Mutations in a minibinder against UPF0125 protein RI539_03165

The target was UPF0125 protein RI539_03165 from Gammaproteobacteria: MDVAKTTSRGAGMMRVEVAYALPDRQTLLALEVPIGSTVEAVIKRSGILDQHPEITLDAIVVGIFSQRTTLDQIVTAHDRIEIYRPLEVDPKAQRRERAQRQRAADSSGGAA

The starting design was a 72-residue minibinder: SEARRRVYRMLKRLYDFAGRDSPALAWQVFSEIVDASGDEEIIEAWDRFEDRAEANGLSENELFDAFLDFLR

Co-folded model of the target and the binder:
């Protein structure tokens, strides 16, 4: 009458996070997923797409700890998947272009 | 000013959320918050801080720390 085994072991599971940020709303979801899960599988399982309908997998840009990756990348335990928004224009370059235009206008004496 | 305090609070909240592990996520949204402020003094300051950080090889987190301190 030995009580040697007390629990069953399920499929290997691991804890991961999914992060998405807007200027006025930031979302961090933590979840357990099977070992061997892809970035895509984690994003779908997390529910983040339901919370943020503007995210589409067709145009998604993703990373893990600030390193860009792809939807088919295998995730490891304690990874944070980051969902970035696509950029249409480089904001830094745009600011520099605006500043240069202002300086040129000022040297011509036209600024009001 | 009220605009400066509001921008500071938004940036601080975002930076606290991203933590030190997700600077790329924070940087993208940092730039959006600054641009949306419409305050030319803040926008020009952010550009100067980004330029200095690039020139001196500062990390994104060092840039964020410096800019938040400037706004405080």
């Amino acid at each position: 009458m030995d009580v040697a085994k007390t629990t069953s072991r399920g499929a290997g599971m691991m804890r991961v996070e999914v992060a998405y940020a807007l200027p006025d709303r930031q979302t961090l979801l933590a979840l357990e997923v099977p070992i061997g899960s892809t970035v895509e599988a984690v994003i779908k399982r997390s529910g983040i797409l339901d919370q943020h309908p503007e995210i589409t997998l067709d145009a998604i840009v993703v990373g893990i700890f600030s390193q860009r990756t792809t939807l088919d990348q295998i995730v490891t335990a304690h990874d944070r998947i980051e969902i970035y928004r696509p950029l249409e224009v480089d904001p830094k370059a745009q600011r520099r272009e605006r500043a240069q235009r202002q300086r040129a206008a000022d040297s011509s004496g036209g600024a009001a | 000013s009220e605009a400066r305090r509001r921008v500071y609070r938004m940036l601080k909240r975002l930076y606290d959320f991203a933590g030190r592990d997700s600077p790329a996520l924070a940087w993208q949204v940092f730039s959006e918050i600054v641009d949306a402020s419409g305050d030319e003094e803040i926008i020009e300051a952010w550009d100067r801080f980004e330029d200095r950080a690039e020139a001196n090889g500062l990390s994104e987190n060092e840039l964020f720390d410096a800019f938040l301190d400037f706004l405080r």

All structures and binding changes described here were computed, and none was checked by experiment.

The first mutant was I33R, in the binder's second helix, where Ile33 rested against target Pro23. It left the predicted hold on the target far looser than that of the starting design. Arg33 formed a hydrogen bond to the backbone of target Pro23, while binder Ile43 lost its contact with target Arg95. The new bond probably could not make up for losing a nonpolar surface against the proline ring.

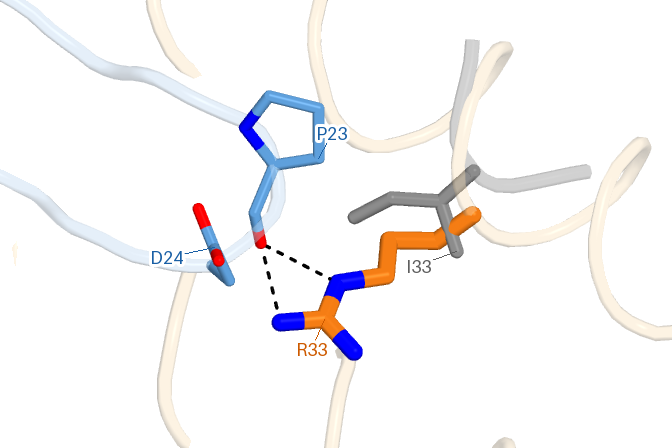
I33R beside target Pro23 and Asp24, with the old side chain in gray, the new one in orange and target residues in blue. Here and below, any dashes link polar atoms that lie close in one sampled model; the text goes by what most predictions agree on, which may be fewer bonds.

L14V+A36Q+E60L was also made from the starting design. Binder Leu14, in the first helix, touched target Gln26, while Ala36 and Glu60, in the second and fourth helices, had no lasting contact. As a result of these mutations, predicted affinity increased, and this became the best design so far. Val14 still touched Gln26, Gln36 grazed target Pro23 and Leu60 stayed off the target. Binder Val29 and Glu50 lost contact with target Pro23 and Lys92, respectively. These contacts did not explain the gain, and no one mutation could be credited.

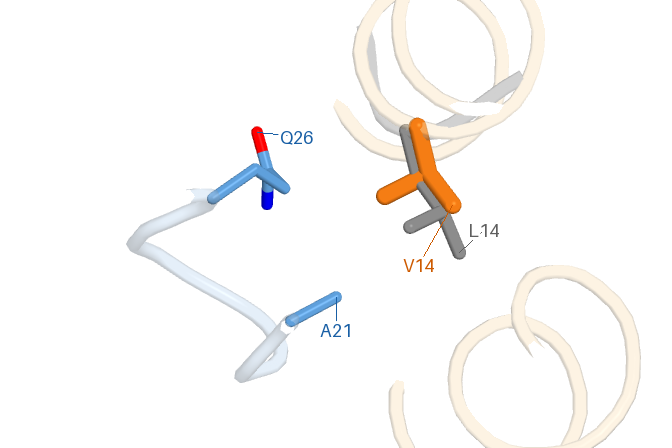
L14V beside target Ala21 and Gln26.

V14F+F17N changed two residues in the first helix. Val14 touched target Gln26, and Phe17 lay across target strand residues Ala19, Gln26, Thr27 and Leu28. Within the binder, this change greatly decreased modelled affinity. Phe14 kept the Gln26 contact, but Asn17 found no stable partner, and binder Asp21 came away from target Phe65. A short polar amide was probably a poor substitute for a ring covering the strands, although the added bulk at 14 may also have mattered.

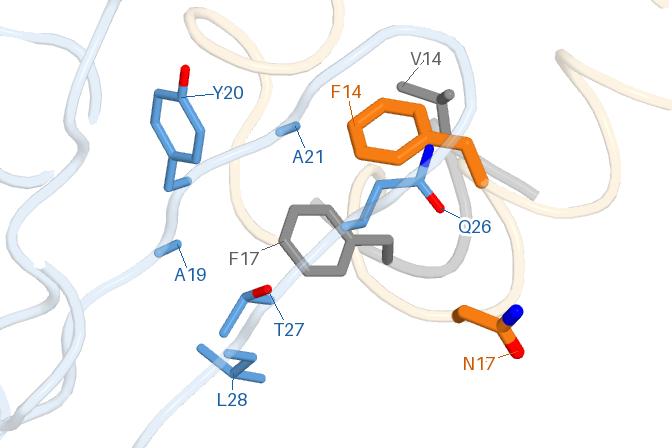
V14F+F17N with target Ala19 to Ala21 and Gln26 to Leu28.

V29W+E54D replaced a second-helix valine that touched target Ala21 and a third-helix glutamate that formed salt bridges with target Lys92 and Arg96. When these mutations were made, predicted binding went down sharply. The mutant could not be placed reliably on the target, so its contacts were unknown. Tryptophan may have been too large for the space by Ala21, and aspartate may have been too short to reach the basic residues.

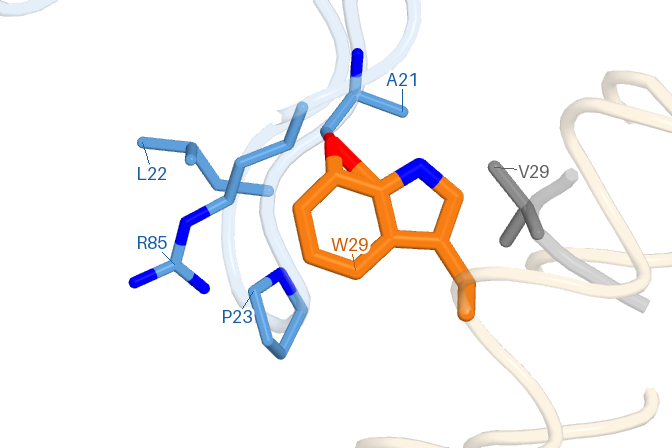
V29W beside target Ala21, Leu22, Pro23 and Arg85.

Q28E+E50A+D51L altered charges on the second and third helices. Binder Gln28 made a hydrogen bond to the backbone of target Arg85, Glu50 paired with target Arg95, and Asp51 brushed target Lys92 and Arg96. The mutations left the computed hold far looser than in the best design so far. No trustworthy bound structure emerged. Possible causes were that glutamate cannot donate a hydrogen bond as glutamine can, and that two acids facing a basic target helix were gone.

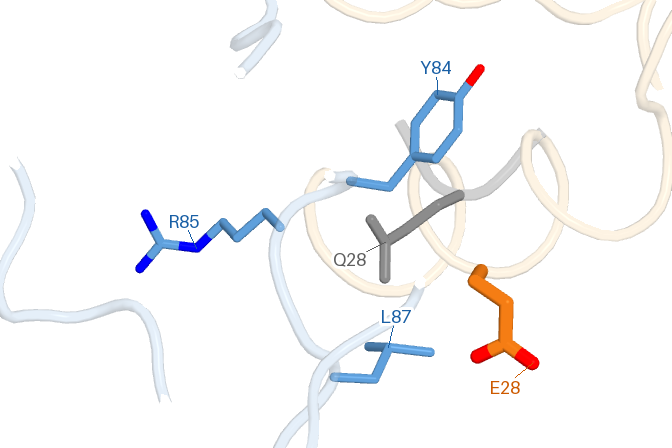
Q28E beside target Tyr84, Arg85 and Leu87.

F17W+D21V+D47Y involved the binder's ring on the target strands, the loop residue touching target Phe65, and a third-helix aspartate paired with target Arg95. As a result of the three mutations, expected affinity decreased. Trp17 kept the old ring's contacts and added target Ala21, and Val21 touched target Arg80 as well as Phe65. However, Tyr47 only skimmed Arg95, and binder Glu54 lost its salt bridge to target Lys92. The lost charge pairs may have outweighed the added packing.

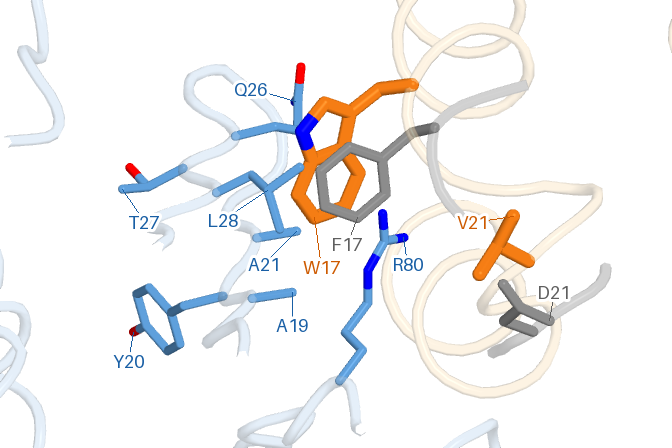
F17W+D21V with target Ala19 to Ala21, Gln26 to Leu28 and Arg80.

P23A+D35E changed both ends of the second helix. The binder's own Pro23 leaned on target Ser66, and its Asp35 formed a salt bridge with target Arg98. Within the binder, the change increased predicted affinity, and both mutations were carried forward. Ala23 made a backbone hydrogen bond to Ser66, whereas Glu35 had no persistent contact. Proline lacks the backbone NH that alanine offers, so freeing this donor was a plausible source of the gain, though P23A was not tested alone.

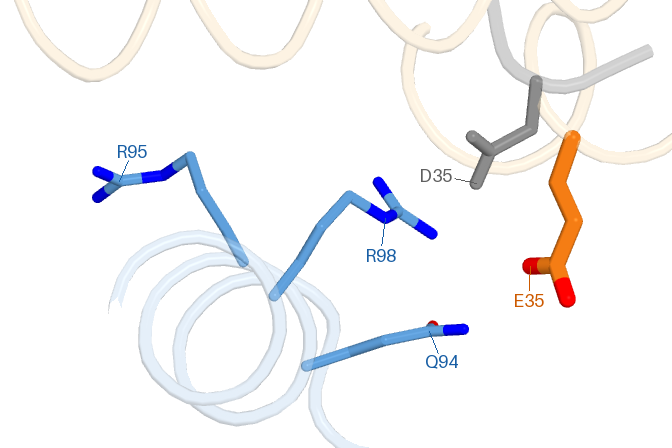
D35E near target Gln94, Arg95 and Arg98.

In Q36K+L60I, the original Gln36 had only grazed target Pro23, and Leu60 had no regular partner on the target. With these mutations made, computed binding stayed about level, and neither was kept. Neither new side chain engaged the target. Binder Ile43 gained contact with target Arg95 and binder Asp51 paired with target Lys92, while binder Trp27 left target Pro91. The two mutated positions seemed peripheral enough to tolerate these substitutions.

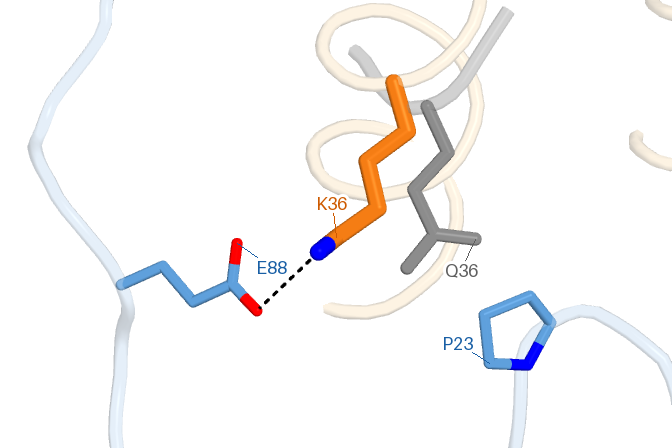
Q36K near target Pro23 and Glu88.

M10Q+A24E+Q36V came next. Binder Met10, in the first helix, lay against target Pro23, which Gln36 touched lightly. Binder Ala24, early in the second helix, sat against target Ser66 and made a backbone hydrogen bond to it. The mutations left the predicted hold looser than in the best design so far. Gln10 bonded to target Asp24, Glu24 kept the Ser66 interactions and reached target Tyr84, and Val36 made no lasting contact. Binder Gln28, however, lost its hydrogen bond to target Arg85 and its packing against Arg85 and Leu87. That disturbance, or the loss of methionine against the proline, may have cost more than the new contacts returned.

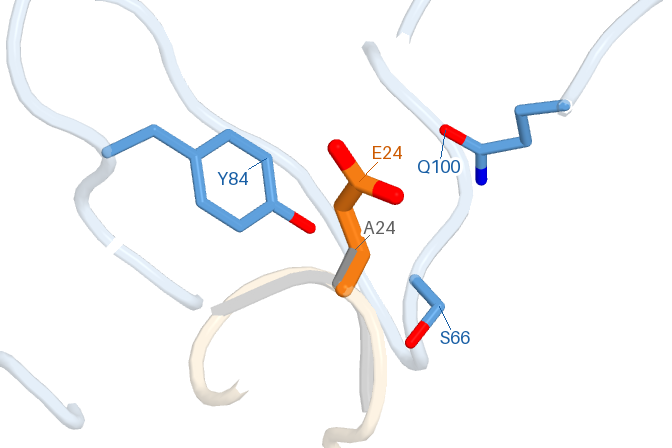
A24E with target Ser66, Tyr84 and Gln100, the old binder overlaid on the new pose.

F64L changed a fourth-helix phenylalanine that had no sustained contact with the target. As a result of F64L, modelled affinity increased, and the mutant became the best design so far. Leu64 did not engage the target either, but binder Asp51 gained a salt bridge to target Lys92. The gain belonged to this one mutation and was presumably indirect, perhaps through a small adjustment in how the binder's helices packed together.

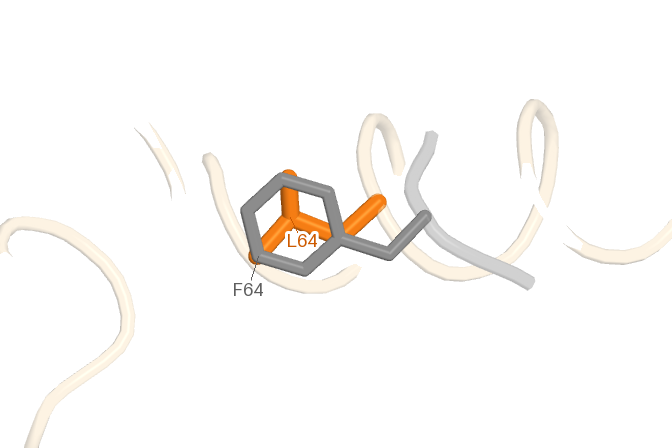
F64L, with no target residue near enough to be shown.

A18L+D47E altered binder Ala18, whose backbone bonded to target Arg80 from the end of the first helix, and Asp47, which lay against target Arg95 in a salt bridge. Within the binder, the change decreased computed affinity. Leu18 kept the backbone bond, but Glu47 hardly reached Arg95. Binder Val29 picked up target Leu22, while binder Met10, Val14 and Phe17 lost target Pro23, Gln26 and Ala19, respectively. The larger leucine may have displaced the first helix, and keeping the charge at 47 was apparently not enough to keep the salt bridge.

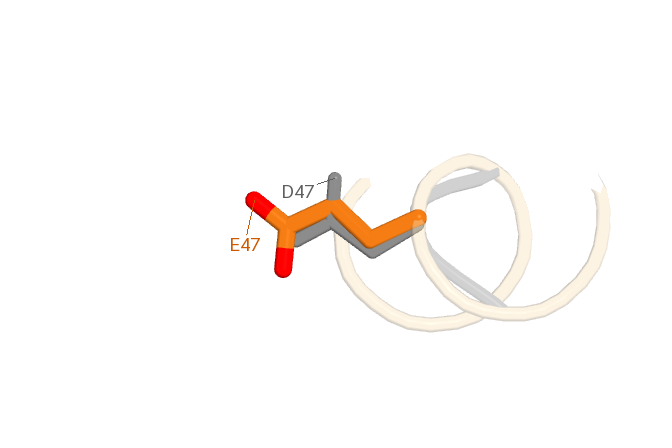
D47E, with the old binder overlaid on the new pose and no target residue near enough to be shown.

F17R+D47F replaced the binder's ring on the strands, which by now also touched target Ala21, and the aspartate paired with target Arg95. When both were made, predicted binding fell steeply. The binder shifted on the target, with Arg17 just brushing target Gln26 and Phe47 finding no stable contact. Each site probably received unsuitable chemistry: a charge where a ring had packed, and a ring where a charge had paired.

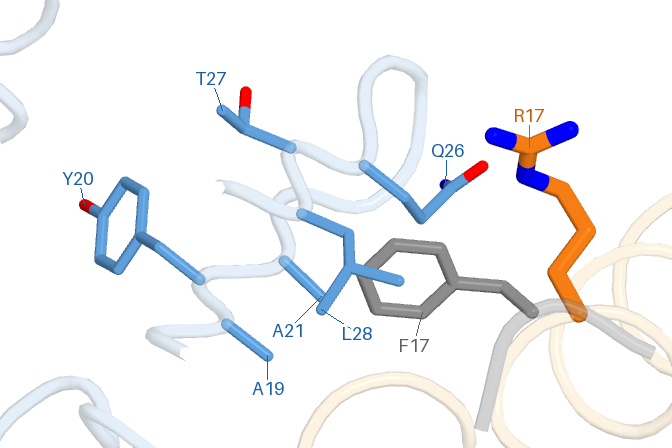
F17R with target Ala19 to Ala21 and Gln26 to Leu28.

A18L+L25Q again changed the alanine bonded to target Arg80, together with a second-helix leucine nestled among target Ala19, Ala21, Glu82 and Tyr84. The pair left the modelled hold far looser than in the best design so far. Leu18 kept its backbone bond and touched target Ala21. Gln25 lost Ala21 but bonded to the backbone of target Ala19 and Ile83. Binder Val29 gained target Leu22, while binder Met10, Phe17 and Gln28 lost target Pro23, Ala19 and Tyr84, respectively. Burying a polar amide probably cost more than its hydrogen bonds repaid, and the first-helix losses resembled those in the earlier mutant containing A18L.

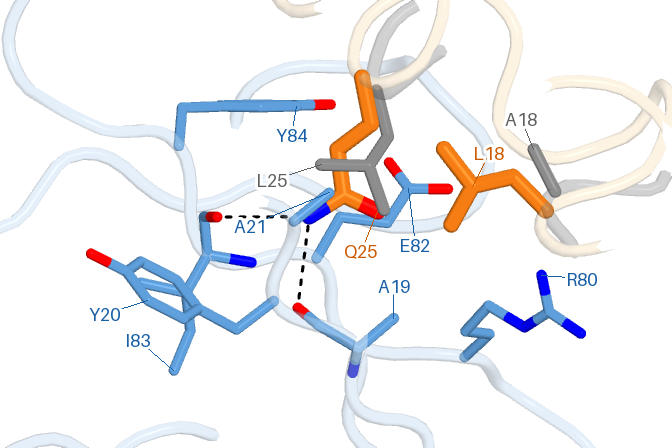
A18L+L25Q with target Ala19 to Ala21, Arg80 and Glu82 to Tyr84.

D21K reversed the charge of a binder loop residue that touched target Phe65 and made a backbone hydrogen bond to target Ser66. After this mutation, expected affinity held roughly steady, and Asp21 was retained. Lys21 made the same interactions, which suggested that neither depended much on the side chain's charge.

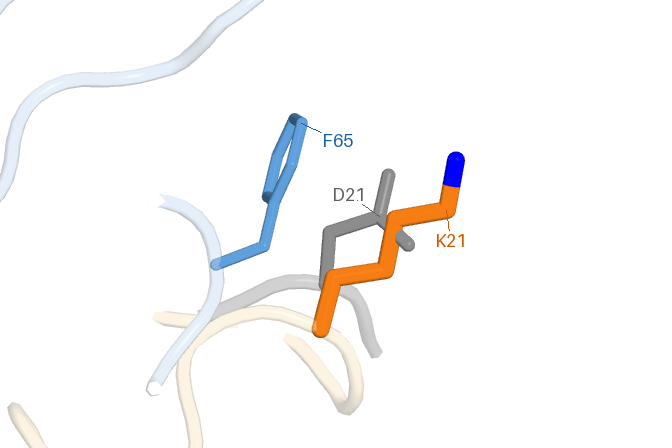
D21K beside target Phe65.

F17Y+L25Q changed two nonpolar binder residues that shared target Ala19 and Ala21, with Phe17 extending to target Leu28 and Leu25 to target Tyr84. Within the binder, the change greatly decreased predicted affinity. The bound arrangement was too uncertain for contacts to be read. Both mutants containing L25Q fared very poorly, which cast suspicion on the glutamine, but a cost from the tyrosine hydroxyl could not be excluded.

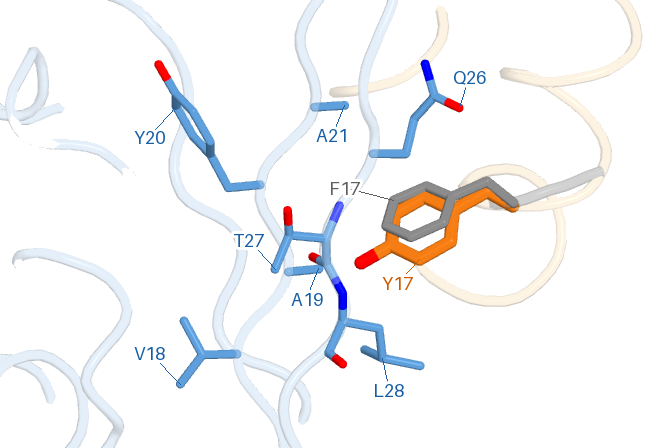
F17Y overlaid on the earlier design's pose, with target Val18 to Ala21 and Gln26 to Leu28.

F17M+S22R exchanged the ring on the target strands and a binder loop serine that made hydrogen bonds to target Arg80 and Glu82. With these mutations in place, computed binding dropped sharply. No dependable complex was obtained. Arginine may have crowded the serine's site and repelled Arg80, while flexible methionine may have covered the strands less well than a flat ring.

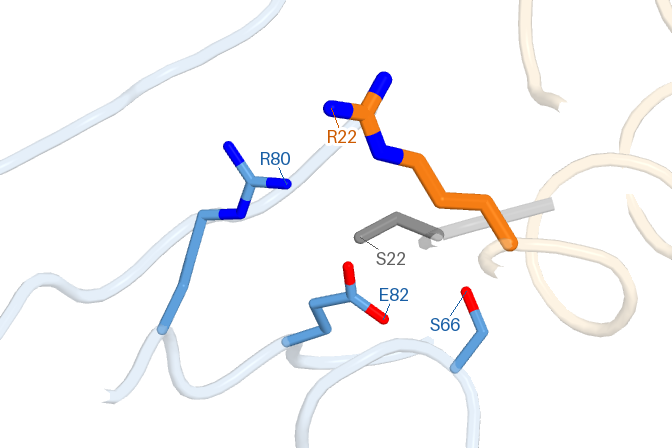
S22R beside target Ser66, Arg80 and Glu82.

L11A shortened a first-helix leucine with no consistent target contact. It left the predicted hold about as it was in the best design so far, and was not adopted. Ala11 also stayed off the target, so the leucine apparently contributed little to the interface.

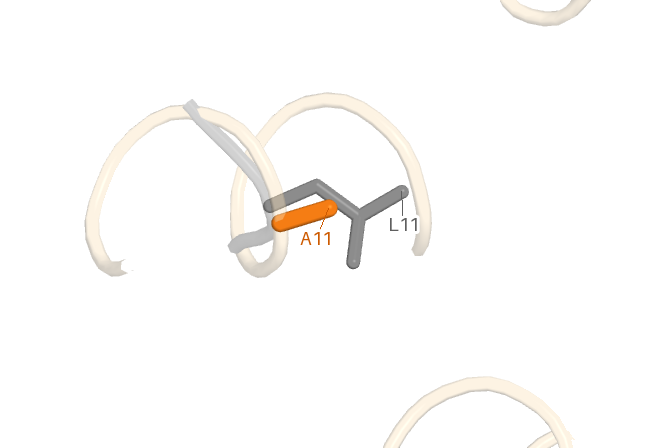
L11A, with no target residue near enough to be shown.

The best design overall carried L14V+P23A+D35E+A36Q+E60L+F64L. It was predicted to bind far better than the starting design, and its interface was modelled with confidence.

Its sequence was: SEARRRVYRMLKRVYDFAGRDSAALAWQVFSEIVEQSGDEEIIEAWDRFEDRAEANGLSLNELLDAFLDFLR

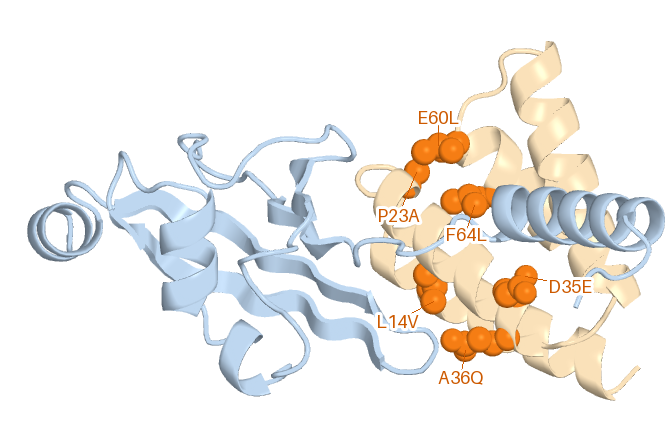
The whole final complex, with the target in pale blue, the binder in pale orange and side chains that differ from the start as orange spheres.

The predictions favored a nonpolar center on the target's strands, with binder Phe17 across Ala19, Ala21 and Gln26 to Leu28, and binder Leu25 among Ala19, Ala21, Glu82 and Tyr84. Around it, binder Val14 met target Gln26, and binder Met10, Val29 and Ile33 supplied nonpolar surface against target Pro23. Every mutant that replaced Phe17 or Leu25 fared worse, although each also carried other mutations.

They also favored small residues around the binder's first loop: Ala18 bonding through its backbone to target Arg80, Ser22 bonding to target Arg80 and Glu82, and Ala23 and Ala24 offering their backbones to target Ser66. Acidic side chains suited the target's basic residues, with binder Glu32, Asp47 and Asp51 paired with Arg85, Arg95 and Lys92, respectively. Away from the interface, leucine was preferred to phenylalanine at binder position 64, while position 11 tolerated alanine; in the loop, position 21 tolerated lysine.

The predictions argued most directly against arginine at binder position 33. On the less certain evidence of combined mutations, they also discouraged polar residues at 10, 17 and 25, added bulk at 18, 22 and 29, and removal of the third helix's acids. New hydrogen bonds did not rescue any mutant that gave up nonpolar packing to make them.